Q: The target is the AbiEi antitoxin C-terminal domain-containing protein from Bifidobacterium, possibly just one domain of it: MHYLPGPLSLTNMSNSGVLHAFDATSAYLGKPADTVHGRGVICRQSSPAKVIACASLAAWVWVGGEFPSTIDVVSDAHFRSPIFGRRVRPFSRKIDRRYITTVGGMPVTTPIRTACDIVLIQADTRKSTDHATAQRTIRLLMDQYGFGMSECLDMLNADSKHCPKIRDARTLLTRITDTTATIQDEPWHG

The starting binder is a nanobody, numbered sequentially along its chain: QVQLVESGGGLVQAGGSLRLSCAASGFEVIAGLFGWYRQAPGKEREFVAAIYWISGRTYYADSVKGRFTISRDNAKNTVYLQMNSLKPEDTAVYYCAVRENPRASSRDEFDYWGQGTQVTVSS

Here is the predicted structure of the unmutated complex.
Amino acid sequence: MHYLPGPLSLTNMSNSGVLHAFDATSAYLGKPADTVHGRGVICRQSSPAKVIACASLAAWVWVGGEFPSTIDVVSDAHFRSPIFGRRVRPFSRKIDRRYITTVGGMPVTTPIRTACDIVLIQADTRKSTDHATAQRTIRLLMDQYGFGMSECLDMLNADSKHCPKIRDARTLLTRITDTTATIQDEPWHG
Amino acid sequence: QVQLVESGGGLVQAGGSLRLSCAASGFEVIAGLFGWYRQAPGKEREFVAAIYWISGRTYYADSVKGRFTISRDNAKNTVYLQMNSLKPEDTAVYYCAVRENPRASSRDEFDYWGQGTQVTVSS
Repeated sequence: MHYLPGPLSLTNMSNSGVLHAFDATSAYLGKPADTVHGRGVICRQSSPAKVIACASLAAWVWVGGEFPSTIDVVSDAHFRSPIFGRRVRPFSRKIDRRYITTVGGMPVTTPIRTACDIVLIQADTRKSTDHATAQRTIRLLMDQYGFGMSECLDMLNADSKHCPKIRDARTLLTRITDTTATIQDEPWHG
Repeated sequence: QVQLVESGGGLVQAGGSLRLSCAASGFEVIAGLFGWYRQAPGKEREFVAAIYWISGRTYYADSVKGRFTISRDNAKNTVYLQMNSLKPEDTAVYYCAVRENPRASSRDEFDYWGQGTQVTVSS
């Protein structure tokens, strides 16, 4: 990790591109954030060592958009301070290597695992105010990376001992795919 | 530096087979949508086949369904196009392409293209 970590260091260097704010005092460069690789680099430069981006943070790496309101990571560490002004939500669990890849030097859960983790989080928290955002993010992941309900269910079933809410997750996945069935029935618009 | 290197083109008799390869390096292959396109002289470039790396889902132009198969080899970061029952109409320069940057508004735009490999099918 550099002495000048985070997006503010990129801002102070005054190099190219439009800035995007994390909060009132930190930002990241817009042009690098246009690519999956660039978002991976931003995430790596702004994260503690030895974390794996998952769920909403991983989704941001894969599909971009608005930076997430919670920082989801796989780590055994305790995080007492916010990262980028946002609450850190650590998952202290060993994840099978096949569900992890590297993007711009940042360990990140794969797109299918990322979607599954978001579904499981939504199934666990009926009070989530971000339900619409989560559903849209899952649809974007499916569209962009060419997978659907069957791939997600296969992964959830294979990892079932970590999925106490699998029936609720299946129900939510079904609802998401029903609302996008026309789009998924035309998987290629080229 | 992203690189796509095609190989396997050549001259073949009608009814024959060829296997094209597209070796990819320099980017996050796992995120890619890979495509094969072809362009015959005097014609516009046309879609042949595509594969999503992560799911393995495949798509084909109607003109090649049942004859061509796109596949991938994760260990070699390589995409293949197996072309069977070749016809003179399949004669073209074949291009490999990848979309690394999956923005919804530019789903049809491929970020990187290979230099192409000639396939010639004689009667």

Where do they meet?

A: The binder's CDR1 reaches target His37, Trp62, Thr101 and Val103. CDR2 covers the target's Tyr145–Phe147 stretch and Glu151, while CDR3 touches target Val36 and Gln144. Several binder side chains gather around target Trp188. Every structure and outcome here is computed, with nothing measured in a lab.

Q: Characterise the effect of Pro102Leu on binding.

A: Predicted binding is essentially unaltered. This CDR3 proline packs against target Val36, Gln144 and Tyr145, and its backbone hydrogen-bonds to Gln144. Leucine keeps only the Gln144 packing, so the rest seems dispensable. The starting binder remains the best design so far.

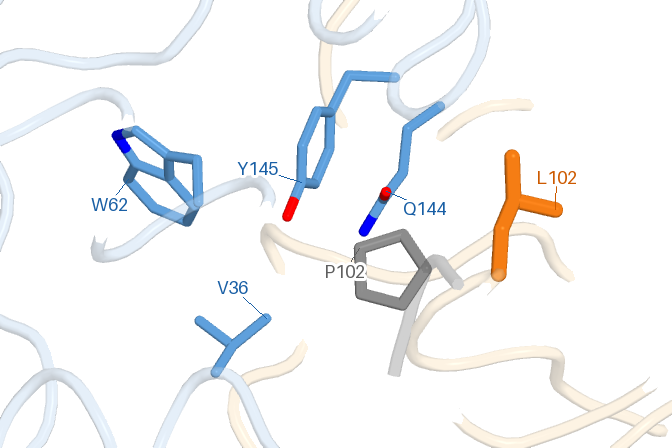
Pro102Leu beside target Val36, Gln144 and Tyr145, with the old side chain gray, the new one orange and target residues blue. Here and below, any dashes link polar atoms that lie close in one sampled model; the description keeps to bonds found in a majority of the models.

Q: Would you expect Arg57Tyr+Arg107Leu to destabilise the complex?

A: Yes, severely: no reliable pose is predicted. In CDR2, Arg57 lies against target Phe147 and forms a salt bridge with Glu151, whereas CDR3's Arg107 only grazes the target. Losing the bridge is the likelier cause, though this round cannot separate the swaps.

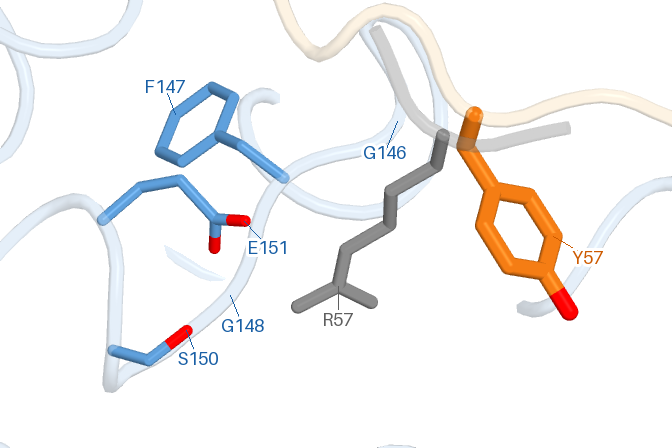
Arg57Tyr near target Phe147 and Glu151.

Q: Does Tyr52Gln lose or gain affinity against the best design so far?

A: It is predicted to lose a great deal. The CDR2 tyrosine rests on target Tyr145 and Gly146, and with glutamine no dependable pose emerges. A flexible amide probably cannot replace that broad, flat ring.

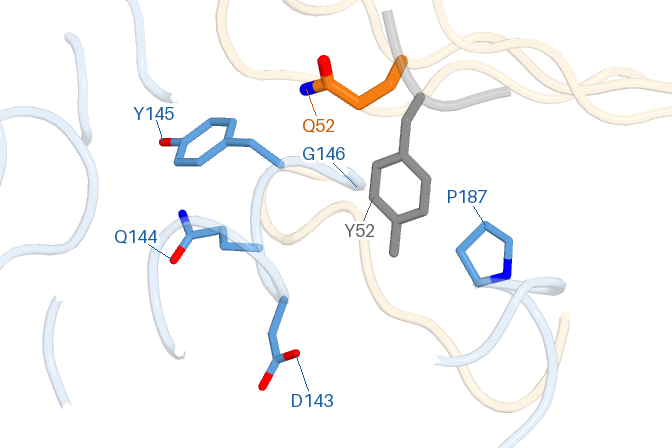
Tyr52Gln near target Tyr145 and Gly146.

Q: What happens when the binder carries Tyr52Arg?

A: Modelled binding deteriorates sharply, again without a credible pose. Arginine has a flat tip, but its charge and flexibility apparently suit target Tyr145 and Gly146 poorly.

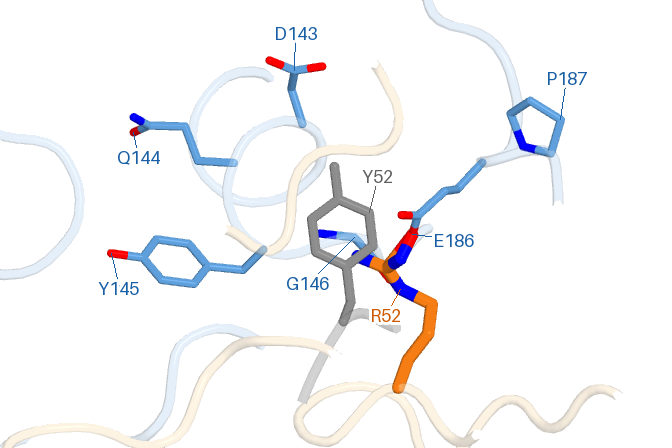
Tyr52Arg near target Tyr145, Gly146 and Glu186.

Q: Does Leu33Val compromise recognition of the target?

A: No, predicted recognition is about the same. Valine at this CDR1 position packs on target Trp188 as leucine does, and binder Arg107 joins in. A smaller hydrophobic residue seems sufficient but brings no advantage, so leucine stays.

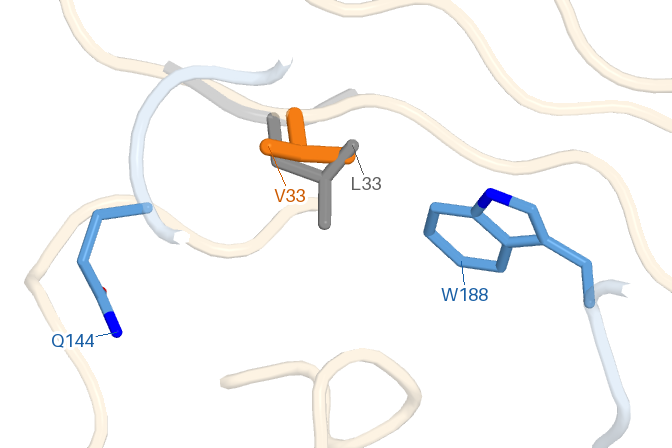
Leu33Val near target Gln144 and Trp188.

Q: How would you describe the impact of Arg57Tyr alone?

A: Strongly negative in the prediction, with no settled pose. This swap is therefore enough to account for the earlier paired result. Tyrosine could in principle pack on target Phe147, but it has no positive charge for Glu151.

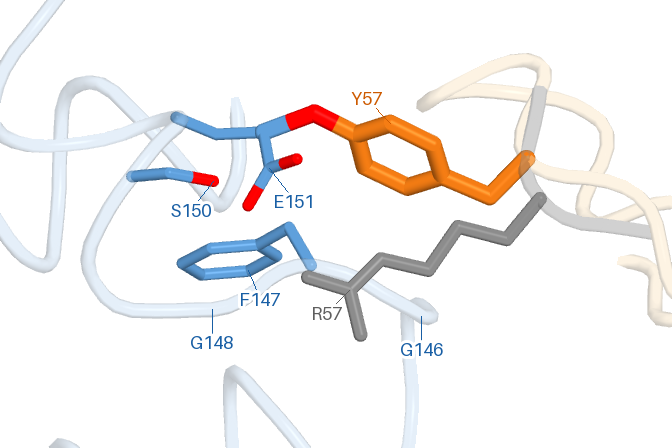
Arg57Tyr beside target Gly146, Phe147 and Glu151.

Q: Characterise the effect of Tyr52Thr+Tyr59Ser.

A: Predicted binding suffers badly, and the pose becomes uncertain. Small hydroxyl side chains replace the CDR2 rings that cover target Tyr145 and Gly146 (from position 52) and Trp188 (from 59). The earlier swaps make position 52 a suspect, but serine's share is unknown.

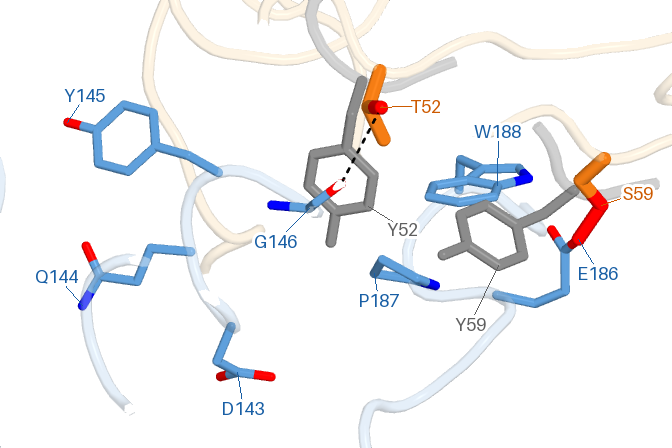
Tyr52Thr+Tyr59Ser near target Tyr145, Gly146 and Trp188.

Q: Would you expect Pro102Arg to destabilise the complex?

A: No, predicted stability stays about level. Arginine gives up proline's contacts and only brushes target Gln144. Binder Ile30 picks up target Trp62, while binder Glu28 loses its hydrogen bond to the target's Gly104 backbone. Position 102 again looks tolerant, and proline stays.

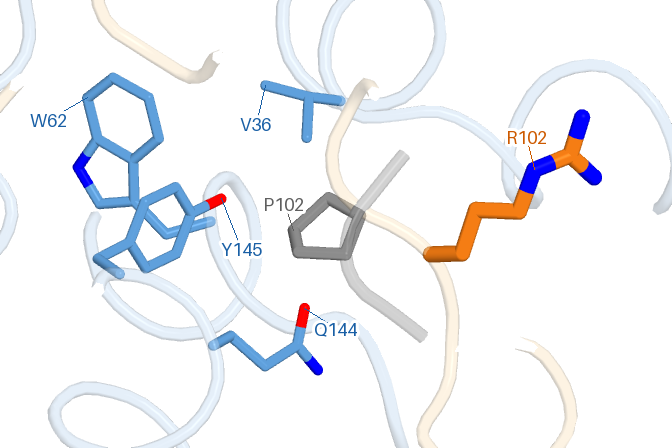
Pro102Arg near target Val36, Gln144 and Tyr145.

Q: Does Leu33Tyr+Arg57Trp+Asp108Leu lose or gain affinity?

A: Predicted affinity falls steeply, and no trustworthy pose remains. Originally, Leu33 packs on target Trp188, CDR3's Asp108 touches target Gly190, and Arg57 pairs with target Glu151. Losing that charge pair could suffice, though no swap is isolated here.

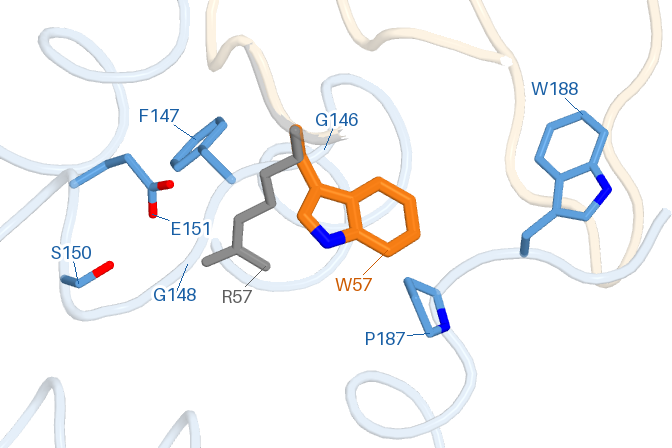
Arg57Trp near target Phe147 and Glu151, with the variant laid onto the earlier design's pose.

Q: What happens with Arg99Tyr?

A: Modelled binding holds roughly steady. This CDR3 arginine hardly reaches target Gln144, while tyrosine packs on target Pro187. Binder Pro102, however, loses its hydrogen bond to target Gln144 and its packing on Val36 and Tyr145. The changes may cancel, and the swap is not kept.

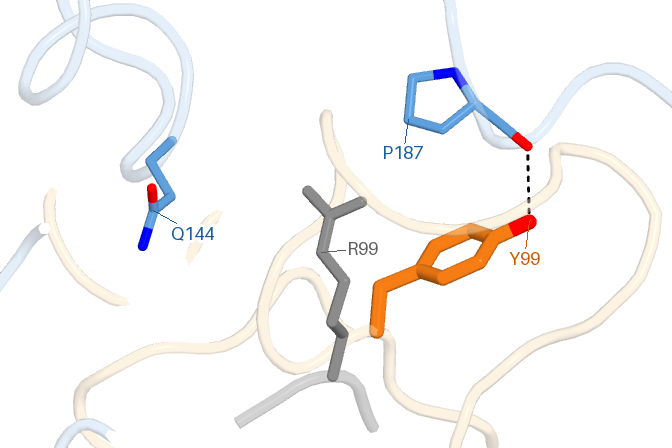
Arg99Tyr near target Gln144 and Pro187.

Q: Does Tyr52Lys compromise recognition?

A: Yes, predicted recognition is plainly weaker. Lysine merely skims target Gly146 and Glu186, and the binder shifts. Its Arg57 gains a salt bridge to target Asp185 but leaves Phe147. Every replacement tried at 52 lacks an aromatic ring, suggesting that the ring helps seat CDR2.

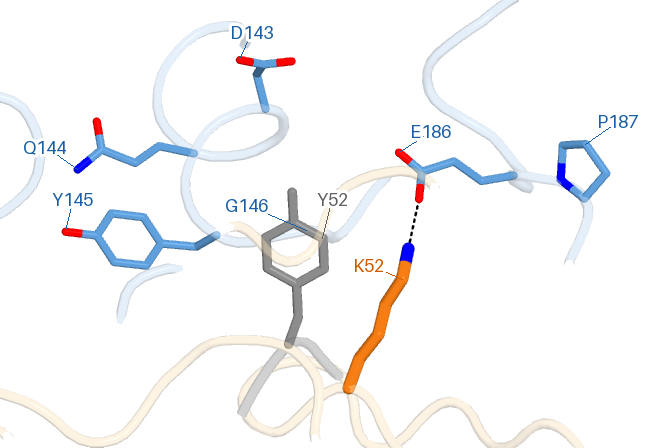
Tyr52Lys near target Tyr145, Gly146 and Glu186.

Q: How would you describe the impact of Arg57Phe?

A: Heavily negative, by prediction, with no convincing pose. Like tyrosine, phenylalanine trades the salt bridge to target Glu151 for a ring. Having target Phe147 nearby evidently does not make this a good place for an aromatic residue.

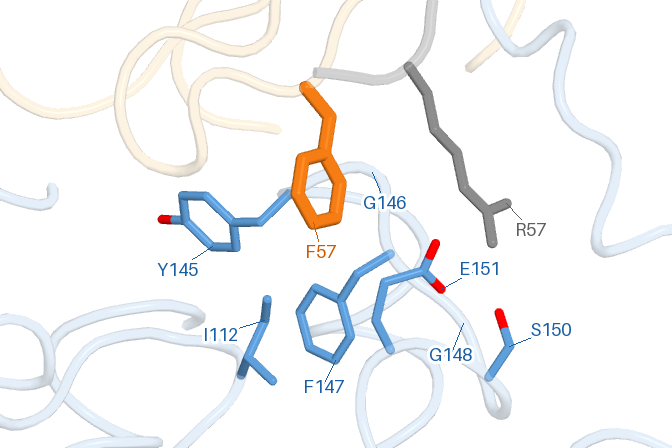
Arg57Phe near target Ile112, Phe147 and Glu151.

Q: Characterise the effect of Leu33Met+Ala104Val+Arg107Leu.

A: Predicted binding barely changes. Methionine packs on target Pro187 instead of Trp188, and binder Pro102 loses its hydrogen bond to target Gln144. In CDR3, neither Val104 nor Leu107 makes lasting contact, so their hydrophobic surface seems to go unused. The starting binder is still the best design so far.

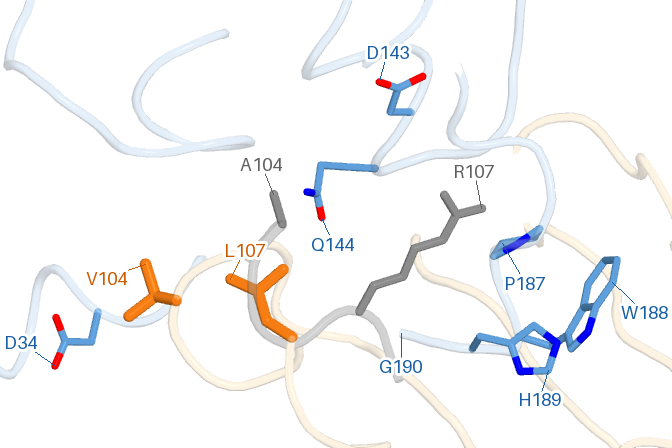
Arg107Leu and Ala104Val with target Asp143, Pro187 and Trp188.

Q: Would you expect Arg103Gly+Ala104Pro to destabilise the complex?

A: No, the complex is predicted to be plainly more stable, and both swaps carry forward. Direct contacts don't explain it: position 103 only grazes target Gln144 before and after, and 104 has no steady partner. Glycine's freedom beside proline's rigidity may reshape CDR3. Elsewhere, binder Arg57 gains a hydrogen bond to target Gln184 and binder Arg107 packs on target Trp188.

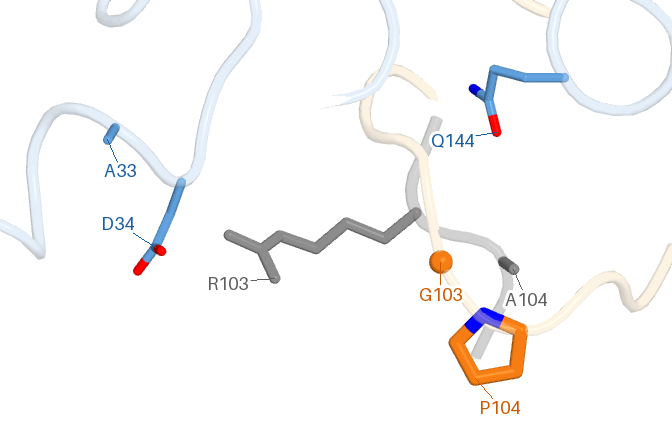
Arg103Gly+Ala104Pro near target Asp34 and Gln144.

Q: Does Ser55Val lose or gain affinity against that design?

A: It makes a clear predicted gain and becomes the best design so far. This CDR2 serine hydrogen-bonds to the target's Gly146 backbone and touches Phe147, whereas valine simply packs on Gly146. Binder Tyr52 and Arg99 gain hydrogen bonds to the target's Asp143 backbone, and Arg99 also bonds to Gln144, though CDR1 loses some packing. Valine may suit this largely nonpolar patch and let its neighbours settle differently.

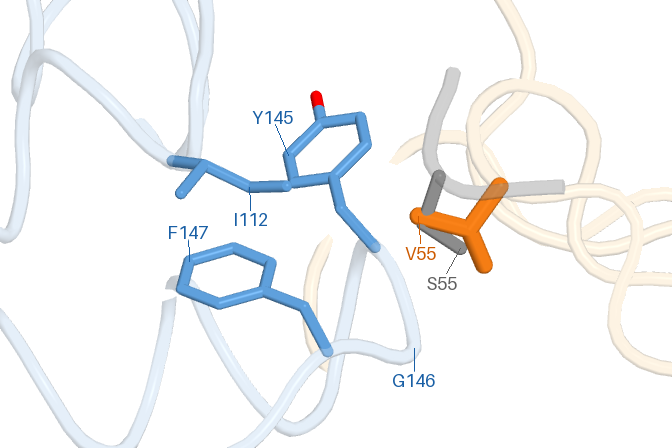
Ser55Val beside target Ile112, Gly146 and Phe147.

Q: What happens with Ile30Tyr+Arg57Asn?

A: Modelled binding deteriorates greatly. In CDR1, tyrosine keeps isoleucine's packing on target Val36 and Val103, adds His37, and hydrogen-bonds to the target backbone at Thr102 and Gly104. Asparagine still reaches the target's Gly146 backbone and Glu151, but a neutral hydrogen bond replaces the salt bridge. The pose shifts, and the bonds just gained by binder Tyr52 and Arg99 disappear. The lost charge fits earlier rounds, although the bulky tyrosine may contribute.

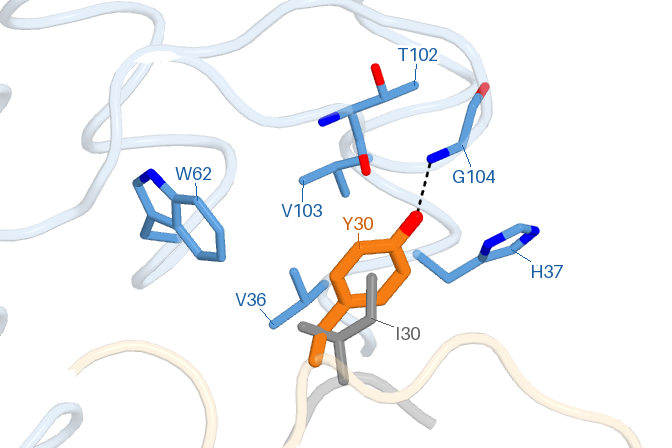
Ile30Tyr near target Val36, His37, Val103 and Gly104.

Q: Does Gly32Leu+Asn101Arg+Arg107Tyr compromise recognition?

A: Yes, severely in the prediction, which finds no reliable pose. CDR1's Gly32 lies close to target Gln144 and Tyr145, where leucine may not fit. CDR3's Asn101 hydrogen-bonds to the target's Asp34 backbone and to Arg39, which could repel an incoming arginine. Binder Arg107 packs on target Ile183 before the swap. Which change matters most is unresolved.

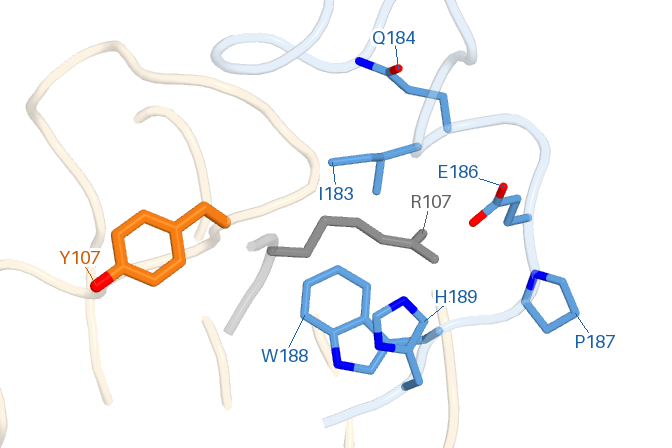
Arg107Tyr near target Ile183, Pro187 and Trp188, with the variant laid onto the earlier design's pose.

Q: How would you describe the impact of Ile30Val+Tyr59Ala+Gly103Arg?

A: Clearly positive, as predicted, and all three swaps are kept. Val30 packs on target Trp62 rather than Val36 and Val103. Ala59 loses tyrosine's hydrogen bond to the target's Gln184 backbone but still touches Trp188. The restored Arg103 hydrogen-bonds to target Gln144 through its backbone. The pose shifts, bringing binder Glu28, Ala31 and Leu33 against target His37, Val36 and Pro187 respectively, while binder Tyr52 and Arg99 release target Asp143. Smaller side chains may permit a better fit, but no single swap can take the credit.

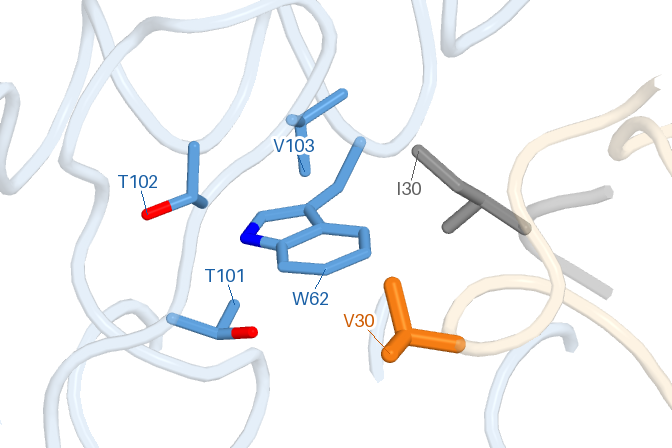
Ile30Val near target Trp62, Thr101 and Val103, with the old binder laid onto the new pose.

Q: Which design is best overall?

A: That last one, which carries Ile30Val+Ser55Val+Tyr59Ala+Ala104Pro relative to the start. It is predicted to bind far better, with a confidently modelled interface.

Its sequence is: QVQLVESGGGLVQAGGSLRLSCAASGFEVVAGLFGWYRQAPGKEREFVAAIYWIVGRTAYADSVKGRFTISRDNAKNTVYLQMNSLKPEDTAVYYCAVRENPRPSSRDEFDYWGQGTQVTVSS

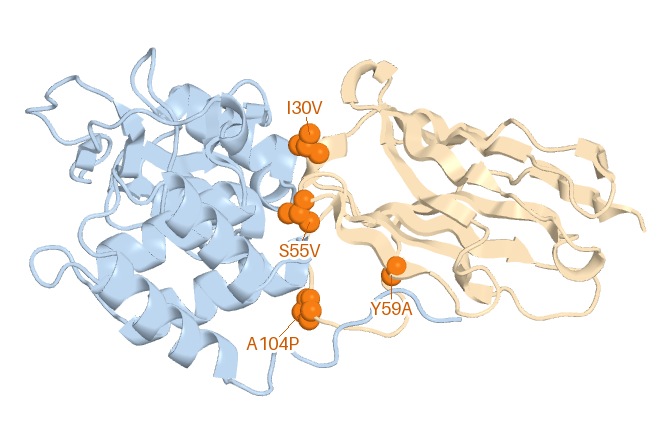
The whole final complex, with the target pale blue, the binder pale orange and side chains that differ from the start as orange spheres.

Q: What does this target want from a binder?

A: The predictions favor a CDR2 with an aromatic Tyr52 over target Tyr145 and Gly146, and a positively charged Arg57 paired with target Glu151. Between them, they favor valine over serine at 55, which ends up against target Ile112 and Phe147, beside binder Ile54 on target Pro111 and Tyr145.

Target Trp188 sits among hydrophobic side chains from binder Leu33, Tyr37, Phe47, Ala50, Tyr52, Ala59 and Phe110, so position 59 need not be large. In CDR1, Glu28 hydrogen-bonds to target His37 and Gly104, and a compact Val30 meets target Trp62. In CDR3, positions 99 and 102 tolerate the swaps tried, and the best design retains Pro104, perhaps for loop shape.

The predictions argue against replacing the ring at 52 with a polar or charged side chain, removing the charge at 57, or enlarging binder positions 32 and 101 together with Arg107Tyr. Extra contacts from a bulky residue do not guarantee better predicted binding.